# Notebook: a three-helix minibinder against bacterial TsaE

The target was TsaE, the bacterial tRNA threonylcarbamoyladenosine biosynthesis protein, which helps make a modified base found in tRNA. The sequence used may be one domain of it.

Target sequence: MATSVSRREVLVSHSEEETRRIAAAFSNDLQPGDVVALYGQLGTGKTRFVQGIGEGLGITHHITSPSFTLIHEYRGGRLPLFHFDLYRIEDVSEFSETGYEEYLYDDGVTCIEWAERMEGLLPDGTENTTVPCINRFFRVVMDYGESESERFITIEEISC

The site combined greasy and charged ground. Phe84 and Ile112 on strands, Phe95, Tyr100, Leu104 and Met118 on helices, and Leu121, Leu122, Pro132 and Ile134 in loops gave it a largely nonpolar floor. Acidic residues lay at its edges: Glu90 and Asp91 on one side, Asp106 and Asp107 on another.

The binder was a 63-residue minibinder. Its first helix supplied most of the contacts, its second lay near the target's Pro132 and Ile134, and its third near the target's Val92 and Tyr100.

Starting binder: SLFAVVLAVIYSAQFKRRKKRGGPVDPVRENLLTFLNIVLEQSKREGNEVGIRMVEKHIEEVQ

Predicted starting complex, target first:
């Protein structure tokens, strides 16, 4: 199945609060089944972006990186939010112990931090890929800017 | 690899949700099965028995 980049935005953030506001605005377009894959070095604000998505969805729970537990589920907003953090995963058995099966029966938004660990396995907008395109997919790339607090946030929608 | 298995599980879950909603699934199913079989073969080459079992389970469920 061929994929393509259907939308692309480049945004500049000057604070953690602005990163959350950008993400909250972005979250207004999210639908059940959407996947948001976050790329970027440590400290670029990936978890802040996920927090912003949660805020935009109306989730009131505190969202933290699930590094040790691999996945957190947040409810109470417009859609459930499933937050995966691939930074520290070392073993498939750790993943099997997460209760991932609970997510098989619920529709929501899946956010994947450290998605570059899946390099070559996620949709990237090319015409020839064996990577499945099942749901709408967003690539979010976070880069350091020129100043200490500046970040570049690139959001690409990849559609089938 | 480990991450390929994780992604296989995520995509299989999303497929099941799509199927429950009654969306068109046939072209998506073929792509997913192709990917799952690639991940299965990789898991076998690596001797990843937990990965093999997880991926085989999802192949059965997607078919």
């Amino acid at each position: 199945m061929a994929t393509s980049v259907s939308r692309r935005e480049v945004l500049v953030s000057h604070s953690e609060e602005e990163t959350r506001r950008i993400a909250a605005a972005f979250s207004n377009d999210l639908q059940p089944g959407d996947v948001v894959a976050l790329y970027g070095q440590l400290g670029t604000g990936k978890t802040r972006f996920v927090q912003g998505i949660g805020e935009g969805l109306g989730i009131t729970h505190h969202i933290t990186s699930p590094s040790f537990t691999l996945i957190h589920e947040y409810r109470g907003g417009r859609l459930p939010l499933f937050h995966f953090d691939l930074y520290r995963i070392e073993d498939v058995s750790e993943f099997s112990e997460t209760g991932y099966e609970e997510y098989l029966y619920d529709d929501g938004v899946t956010c994947i931090e450290w998605a570059e660990r899946m390099e070559g396995l996620l949709p990237d907008g090319t015409e020839n890929t064996t990577v499945p395109c099942i749901n709408r997919f967003f690539r979010v790339v976070m880069d350091y800017g020129e100043s200490e607090s500046e970040r570049f946030i690139t959001i690409e929608e990849i559609s089938c | 690899s480990l991450f390929a298995v994780v992604l296989a599980v995520i995509y299989s879950a999303q497929f099941k949700r799509r199927k429950k909603r009654g969306g068109p699934v046939d072209p998506v199913r073929e792509n997913l099965l192709t990917f799952l079989n690639i991940v299965l073969e990789q898991s076998k080459r690596e001797g990843n028995e937990v990965g093999i079992r997880m991926v085989e389970k999802h192949i059965e469920e997607v078919q």

All structures and outcomes below were calculated by computer; none was measured in an experiment. Each mutant was compared with the reference, the running best design, which at first was the starting binder.

## Val5Leu and Val50Ile

This mutant enlarged two aliphatic side chains, Val5 on helix 1 and Val50 on helix 3. Both had rested against the target's Val92. The pair was computed to be neutral, and the reference stayed as it was. Leu5 kept Val92, and Ile50 touched both Val92 and Ser93 of the target. Binder Met54, however, lost its contacts with target Val92 and Ser96. Probably little changed because one greasy side chain had replaced another.

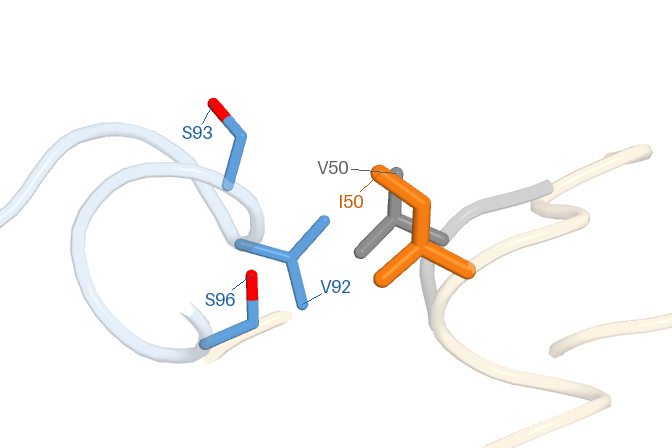
Close-up of Val50Ile near the target's Val92, Ser93 and Ser96, with the old side chain gray, the new one orange and the target's residues blue. Each close-up shows one of several predicted models, with close polar atoms joined by dashes; a bond that most other predictions lack is treated as absent in the text.

## Leu7Tyr and Asn31Gly

Leu7, on helix 1, had sat against the target's Met118, Leu121 and Leu122. Asn31, on helix 2, had touched the target's Pro132. Together the mutations were computed to be neither favorable nor unfavorable, so the reference was kept. Tyr7 still reached Met118 and Leu122 but lost Leu121, while Gly31 made only slight contact with the target's Met1. The tyrosine ring likely preserved enough nonpolar surface to stand in for leucine.

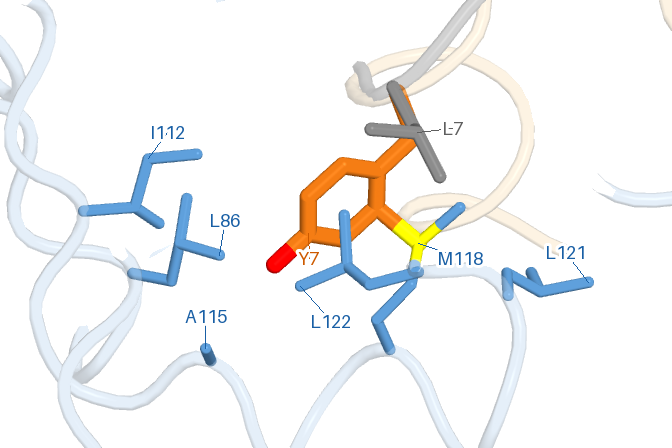
Close-up of Leu7Tyr among the target's Leu86, Ile112, Ala115, Met118, Leu121 and Leu122.

## Arg17Met, Arg21Tyr and Val28Tyr

Arg17 had lain along the target's Leu104, Asp106 and Asp107, with a hydrogen bond to the backbone of Asp106. Arg21 had formed a salt bridge with the target's Asp107, and Val28, on helix 2, had touched its Ile134. No real difference was computed for this mutant, and the reference did not change. Met17 contacted the target's Tyr105 and Asp106, Tyr21 held no lasting contact, and Tyr28 met Cys133 and Ile134. Losing the salt bridge might have been expected to cost something; the contacts do not show what made up for it.

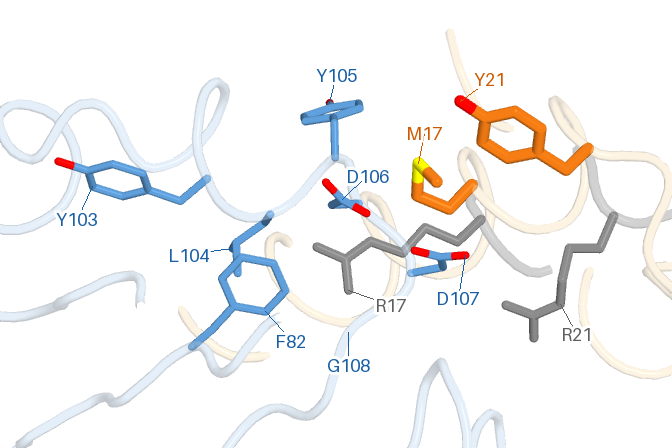
Close-up of Arg17Met and Arg21Tyr near the target's Phe82, Tyr103, Leu104, Tyr105, Asp106, Asp107 and Gly108.

## Leu2Arg and Ala4Ser

Leu2, near the start of helix 1, had covered the target's Ile89, Glu90, Asp91 and Val92. Ala4 had touched the target's Leu121. This mutant too was computed to be neutral, leaving the reference in place. Arg2 made a hydrogen bond to the backbone of the target's Glu90 but came close to its Arg117, and Ser4 only grazed Leu121. Attraction to the acid may have been offset by repulsion from the like charge.

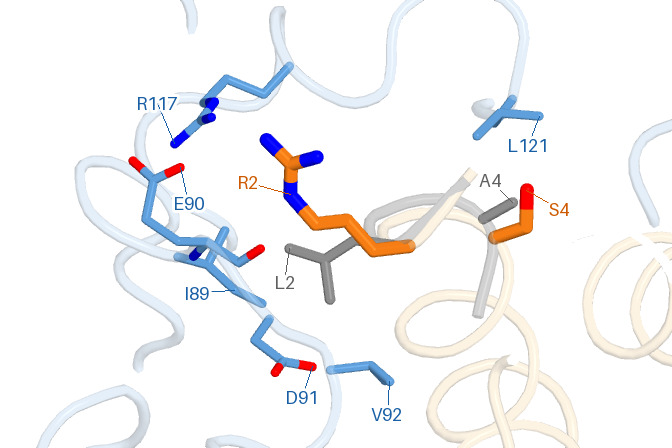
Close-up of Leu2Arg and Ala4Ser near the target's Ile89, Glu90, Asp91, Val92, Arg117 and Leu121.

## Leu7Ile and Asn48Phe

Leu7 still covered the target's Met118, Leu121 and Leu122. Asn48, in the loop before helix 3, made only slight contact with the target's Val92. The double mutant was computed to be favorable, by a clear margin, and became the new reference with both mutations. Ile7 kept all three of its neighbors, and Phe48 now lay against Val92. Elsewhere, binder Tyr11 gained a hydrogen bond to the backbone of the target's Leu121, and binder Phe35 gained contact with that leucine. A greasy ring beside Val92 may have helped, though the two mutations were not separated.

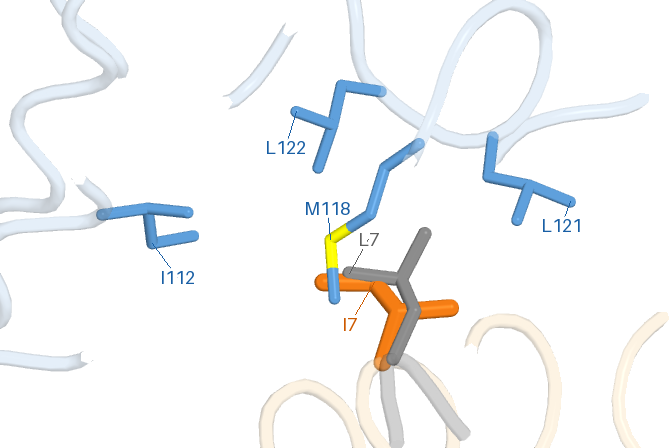
Close-up of Leu7Ile near the target's Ile112, Met118, Leu121 and Leu122.

## Ile10Gln and Phe35Trp

Ile10, midway along helix 1, had faced the target's Phe84. Phe35, on helix 2, had rested on Leu121 and Pro132 of the target. This mutant was computed to be strongly unfavorable, and the reference stood. The model settled on no reliable placement, so there were no new contacts to read. A polar amide facing Phe84 is one plausible cause, but the larger Trp35 cannot be ruled out.

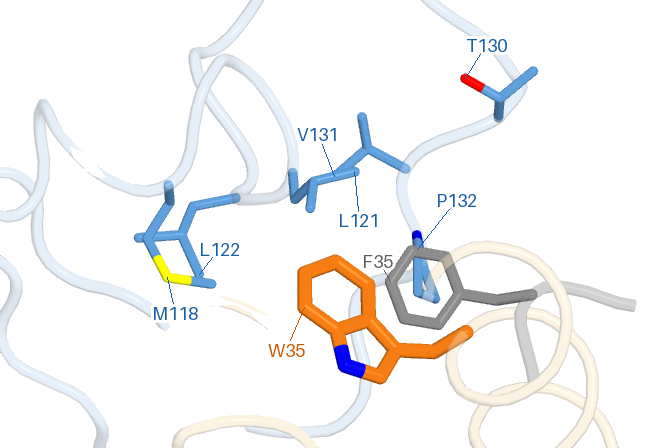
Close-up of Phe35Trp near the target's Met118, Leu121, Leu122, Thr130, Val131 and Pro132.

## Phe3Met, Phe48Asp and His58Leu

Phe3 had touched the target's Ile89 and Arg117, and Phe48 its Val92. His58, on helix 3, had only skimmed the target's Tyr100, Glu101 and Tyr105. Computed to be strongly favorable, the triple mutant became the reference, carrying all three mutations forward. Met3 reached Leu86, Ile89, Arg117 and Met118, Asp48 stayed beside Val92, and Leu58 settled against Leu104. Binder Val9 also gained the target's Tyr103 and Leu104, while binder Lys57 lost a salt bridge with its Glu101. Added nonpolar contact probably contributed, but no single mutation can take the credit.

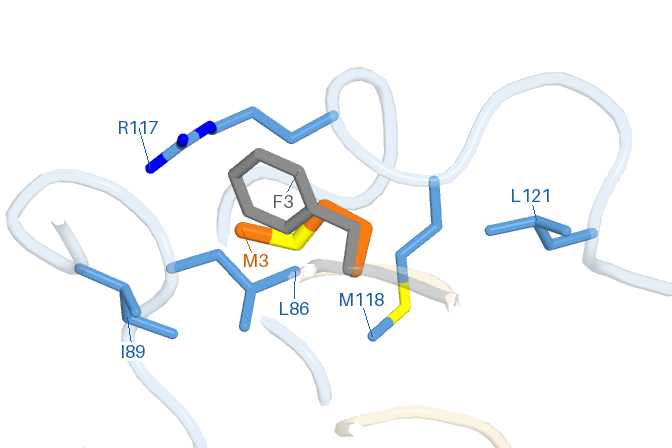
Close-up of Phe3Met near the target's Leu86, Ile89, Arg117, Met118 and Leu121.

## Leu2Met, Val6Tyr and Gln14Thr

Leu2 had covered the target's Ile89 to Val92, and Val6 its Phe84, Ile89, Phe95 and Met118. The side chain of Gln14 had bonded to the backbone of the target's Gly33, its own backbone had bonded to Asn135, and it had also touched Val35, Ile134 and Asn135. The mutant was computed to be strongly unfavorable and was not carried forward. Met2 kept every leucine contact. Tyr6 gained a hydrogen bond to the backbone of the target's Asp91 but lost Phe84 and Met118, and Thr14 lost both hydrogen bonds and Val35. Tyrosine was perhaps too bulky for valine's place, though Gln14Thr may have mattered as much.

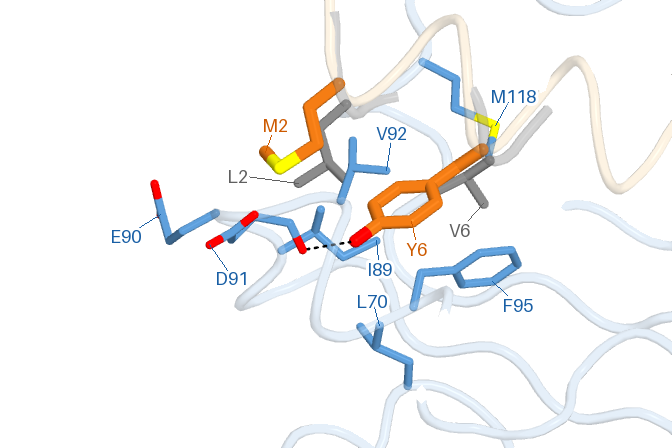
Close-up of Val6Tyr and Leu2Met near the target's Leu70, Ile89, Glu90, Asp91, Val92, Phe95 and Met118.

## Ile10Ala, Phe15Gly and Glu61Val

In the reference, Ile10 now touched the target's Phe84, Tyr103 and Ile112. Phe15 only brushed Ile134, and Glu61, on helix 3, made a hydrogen bond to the target's Tyr105. A strongly unfavorable result was computed, and the reference was unchanged. No dependable placement emerged, so the new contacts are unknown. Alanine's small side chain would probably have left much of Ile10's space unfilled.

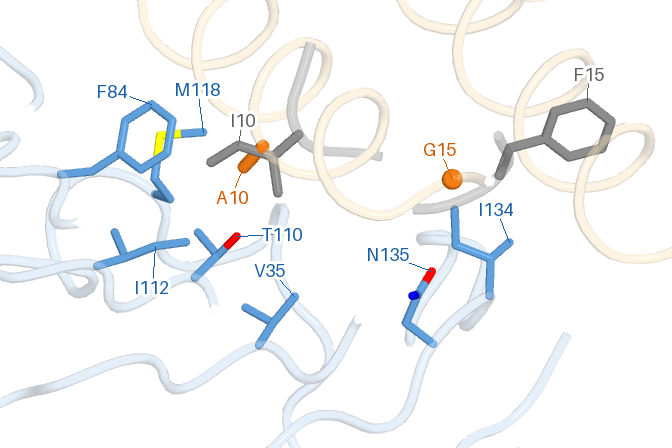
Close-up of Ile10Ala and Phe15Gly near the target's Val35, Phe84, Thr110, Ile112, Met118, Ile134 and Asn135.

## Leu2Arg, Ile10Asp and Gln14Met

Here Leu2, over the target's Ile89 to Val92, was changed along with Ile10, against Phe84, Tyr103 and Ile112, and Gln14, with its bonds to Gly33 and Asn135. The combination was computed to be strongly unfavorable, and the reference held. Again the model gave no trustworthy arrangement. Leu2Arg had been neutral in the starting binder, so a likelier source of trouble is the negative charge of Asp10 on nonpolar ground.

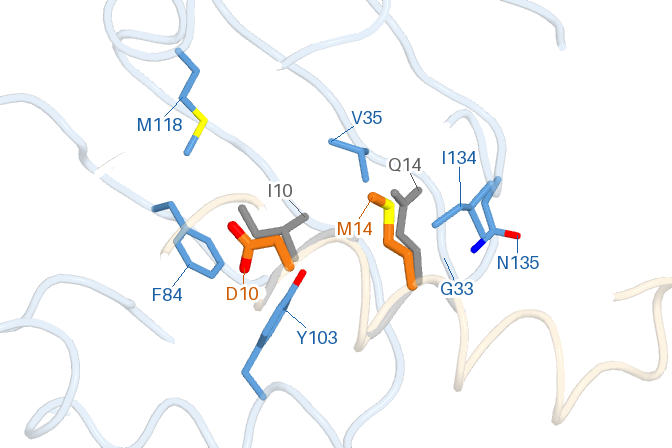
Close-up of Gln14Met and Ile10Asp, the variant laid onto the earlier design's pose, near the target's Gly33, Val35, Phe84, Tyr103, Met118, Ile134 and Asn135.

## Lys16Gly and Arg17Lys

Lys16 had lain on the target's Leu104 and Tyr105. Arg17 had become a hub, with hydrogen bonds to the backbones of the target's Tyr103 and Asp106 and to the side chains of Tyr103 and Thr110, plus a salt bridge with Asp107. The mutant was computed to be unfavorable by a large margin, so the reference remained. Gly16 held no steady contact. Lys17 bonded to the backbones of Leu104 and Asp106 and stayed near Asp107, but without the listed salt bridge. Lysine keeps the positive charge but has fewer groups for hydrogen bonding, which may explain part of the loss.

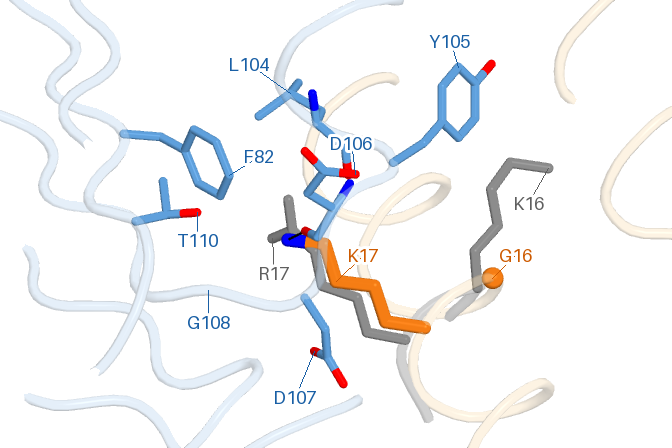
Close-up of Arg17Lys and Lys16Gly near the target's Phe82, Leu104, Tyr105, Asp106, Asp107, Gly108 and Thr110.

## Phe15Met and Phe35Tyr

Phe15 had only brushed the target's Ile134, while Phe35 had rested on Leu121 and Pro132. Their replacement was computed to be plainly unfavorable, and the reference was retained. Met15 touched Ile134 as lightly as before. Tyr35 kept Pro132 but lost Leu121, and binder Arg17 lost its bond to the target's Thr110. The added hydroxyl may have suited the greasy surface near Leu121 poorly.

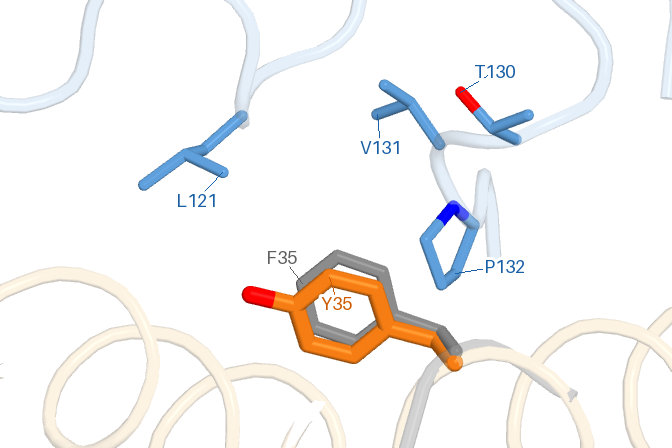
Close-up of Phe35Tyr near the target's Leu121, Thr130, Val131 and Pro132.

## Leu2Gln and Leu32Ala

Leu2 had covered the target's Ile89, Glu90, Asp91 and Val92, and Leu32, on helix 2, had touched its Ile134. This mutant was computed to be strongly unfavorable, and the reference kept its place. No reliable placement was predicted. Both mutations removed nonpolar surface, a reasonable suspect, but the earlier neutral result for Leu2Arg argues against blaming polarity at position 2 alone.

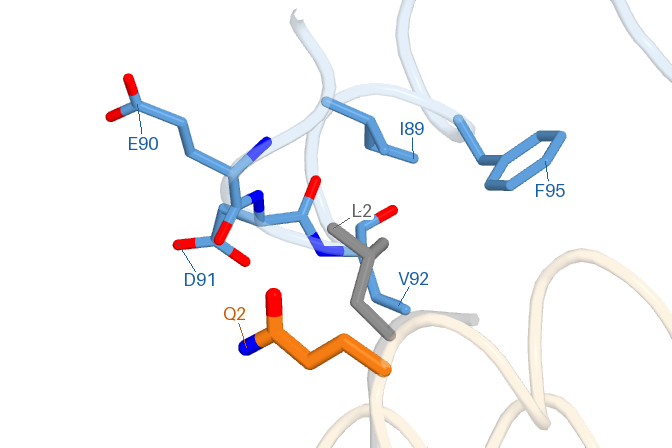
Close-up of Leu2Gln near the target's Ile89, Glu90, Asp91, Val92 and Phe95.

## Ile10Met, Val50His and Glu61Leu

Ile10 had touched the target's Phe84, Tyr103 and Ile112, Val50 its Val92, and Glu61 had bonded to its Tyr105. The three mutations together were computed to be unfavorable, though less severely than many others, and the reference stood. Met10 reached Val35, Tyr103, Thr110 and Ile112 but lost Phe84. His50 touched Val92 and Ser93, and Leu61 lay on Tyr105 without the hydrogen bond. Methionine is as greasy as isoleucine but differently shaped, so fit may matter at position 10 as well as polarity.

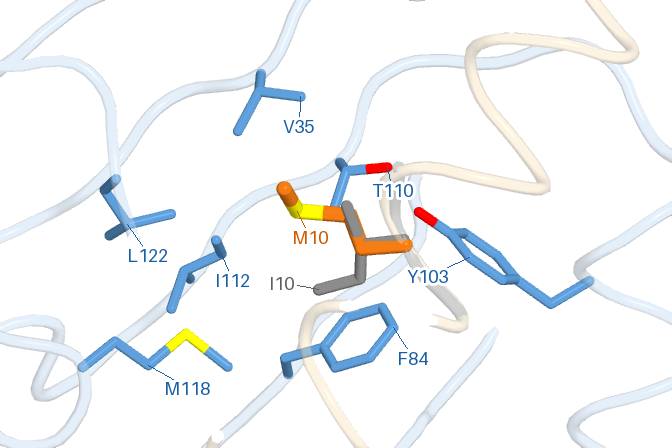
Close-up of Ile10Met near the target's Val35, Phe84, Tyr103, Thr110, Ile112, Met118 and Leu122.

## Arg21Ile and Asn31Ile

By now Arg21 bonded to the backbone of the target's Pro32 and to Asn135, and Asn31 touched Met1. The mutant was computed to be strongly unfavorable, with no change of reference. Ile21 merely skimmed Asp107, while Ile31 touched Met1 and Pro132. Binder Val9 lost the target's Tyr103 and Leu104. An isoleucine side chain cannot form hydrogen bonds, which probably hurt at position 21. Arg21Tyr had been neutral, but in the starting binder, where Arg21 lacked these bonds.

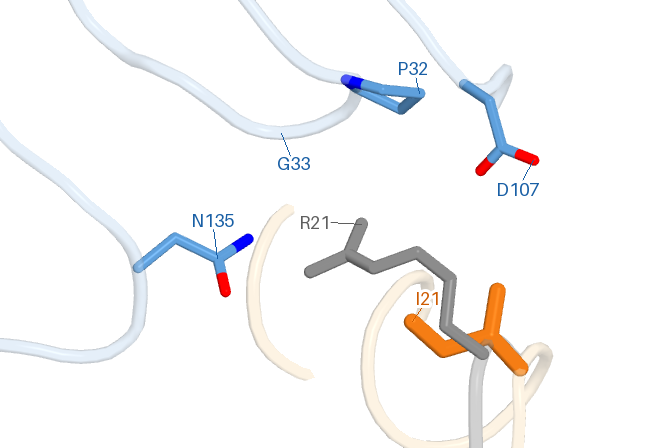
Close-up of Arg21Ile near the target's Pro32, Gly33, Asp107 and Asn135.

## Ile7Glu, Ile10Val and Val28Trp

Ile7 had covered the target's Met118, Leu121 and Leu122, Ile10 its Phe84, Tyr103 and Ile112, and Val28 its Ile134. Large and unfavorable was the computed effect, and the reference was kept. The model found no consistent placement. A charged glutamate among Met118 and two leucines is the plainest suspect, although the other two mutations were not tested apart.

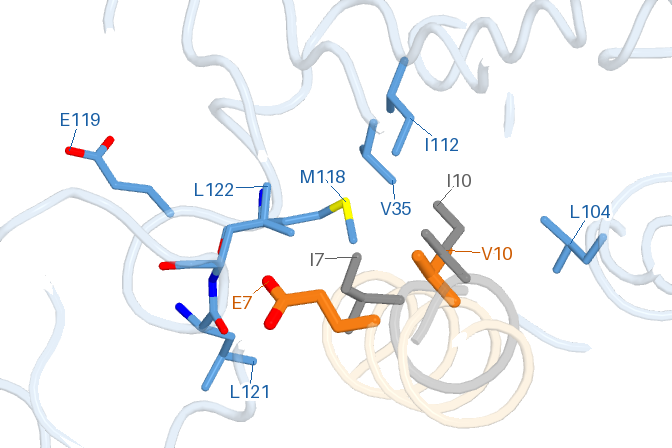
Close-up of Ile7Glu and Ile10Val near the target's Val35, Leu104, Ile112, Met118, Glu119, Leu121 and Leu122.

## Arg17Tyr and Val50Tyr

Arg17 had held its salt bridge with the target's Asp107 and its hydrogen bonds around Tyr103, Asp106 and Thr110. Val50 had touched Val92. Replacing both was computed to be strongly unfavorable, and the reference stayed. Tyr17 lay against Pro32, Asp106 and Asp107, and Tyr50 met Ser93 instead of Val92. Uncharged tyrosine cannot replace arginine's salt bridge. Arg17Met had been tolerated earlier, when Arg17 had fewer hydrogen bonds to lose.

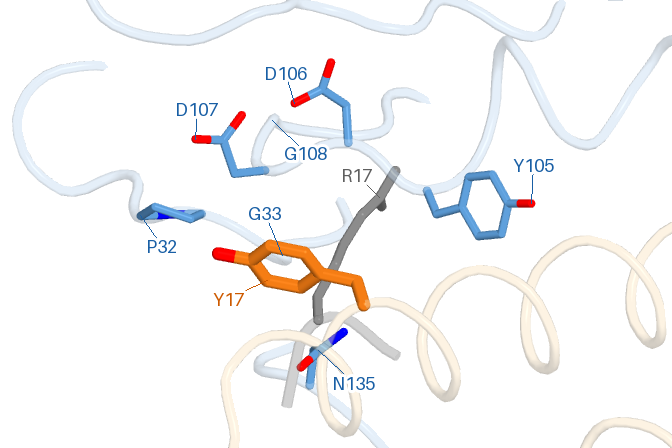
Close-up of Arg17Tyr near the target's Pro32, Gly33, Tyr105, Asp106, Asp107, Gly108 and Asn135.

## Tyr11Phe, Ala13Asp and Gln14Ile

Tyr11 had bonded to the backbone of the target's Leu121 and touched Pro132 and Ile134. Ala13 had touched Tyr103 and Leu104, and Gln14 had made its bonds to Gly33 and Asn135. The triple mutant was computed to be strongly unfavorable, and the reference was left unaltered. Phe11 touched Leu122, Pro132, Ile134 and Phe137, Asp13 kept only Leu104, and Ile14 met Thr110 and Ile134. The new side chains at 11 and 14 could not form the lost hydrogen bonds, a likely part of the cost.

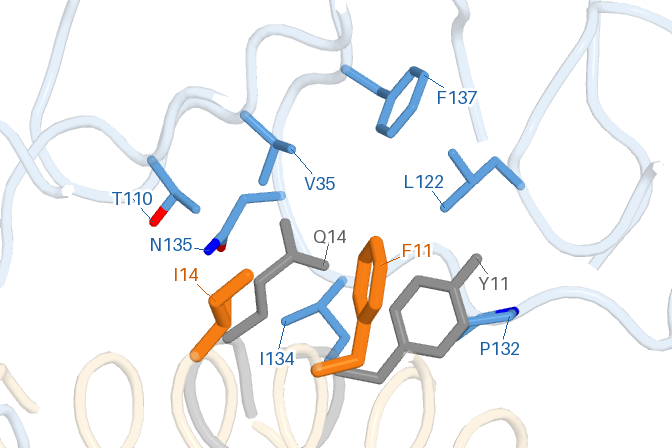
Close-up of Tyr11Phe and Gln14Ile near the target's Val35, Thr110, Leu122, Pro132, Ile134, Asn135 and Phe137.

## The final design

The best design was the reference set by Phe3Met, Phe48Asp and His58Leu. Relative to the starting binder it carried Phe3Met, Leu7Ile, Asn48Asp and His58Leu, and it was computed to be strongly favorable against that start.

Final binder: SLMAVVIAVIYSAQFKRRKKRGGPVDPVRENLLTFLNIVLEQSKREGDEVGIRMVEKLIEEVQ

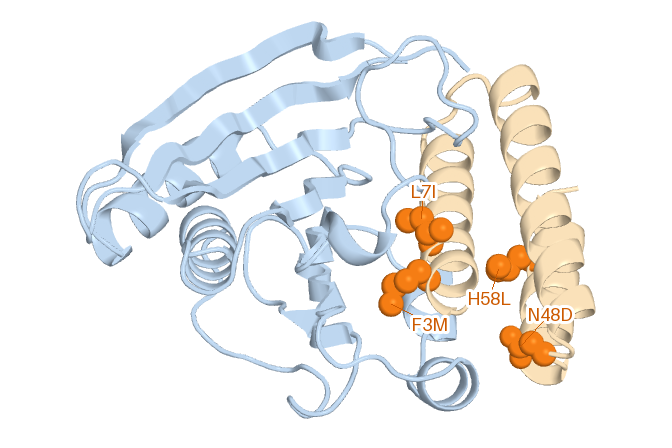
The whole final complex, with the target pale blue, the binder pale orange and the side chains that differ from the start as orange spheres.

## What this target wants from a binder

Every mutant combined at least two mutations, so these lessons are what the predictions favor, not proven rules for single positions.

Helix 1 carries the interface. Its greasy face needs nonpolar side chains at positions 3, 6, 7 and 10, set against the target's Phe84, Ile89, Ile112, Met118, Leu121 and Leu122. Position 10 has the most consistent record: Gln, Ala, Asp, Val and Met all appeared in unfavorable mutants, so isoleucine is the safest choice. Position 7 accepted Leu, Ile and, in the starting binder, Tyr; a charge there is best avoided. Leucine suits position 2, but the evidence is mixed, since Arg was once neutral.

The polar partners matter too. Arginine is favored at position 17, beside the target's Asp106 and Asp107, and at 21, near Pro32 and Asn135. Substitutions at both were neutral in the starting binder, but others were unfavorable once the arginines had more hydrogen bonds. Tyrosine at 11 and glutamine at 14 combine hydrogen bonds with nonpolar contact, and no tested mutant that replaced either was favorable.

Helices 2 and 3 give support. Phenylalanine at 35 suits the target's Leu121 and Pro132, leucine at 58 suits Leu104, and a small aliphatic at 50 suits Val92. The predictions advise against putting charge on the greasy floor, trading away established hydrogen bonds, or adding bulk where a smaller side chain already fits.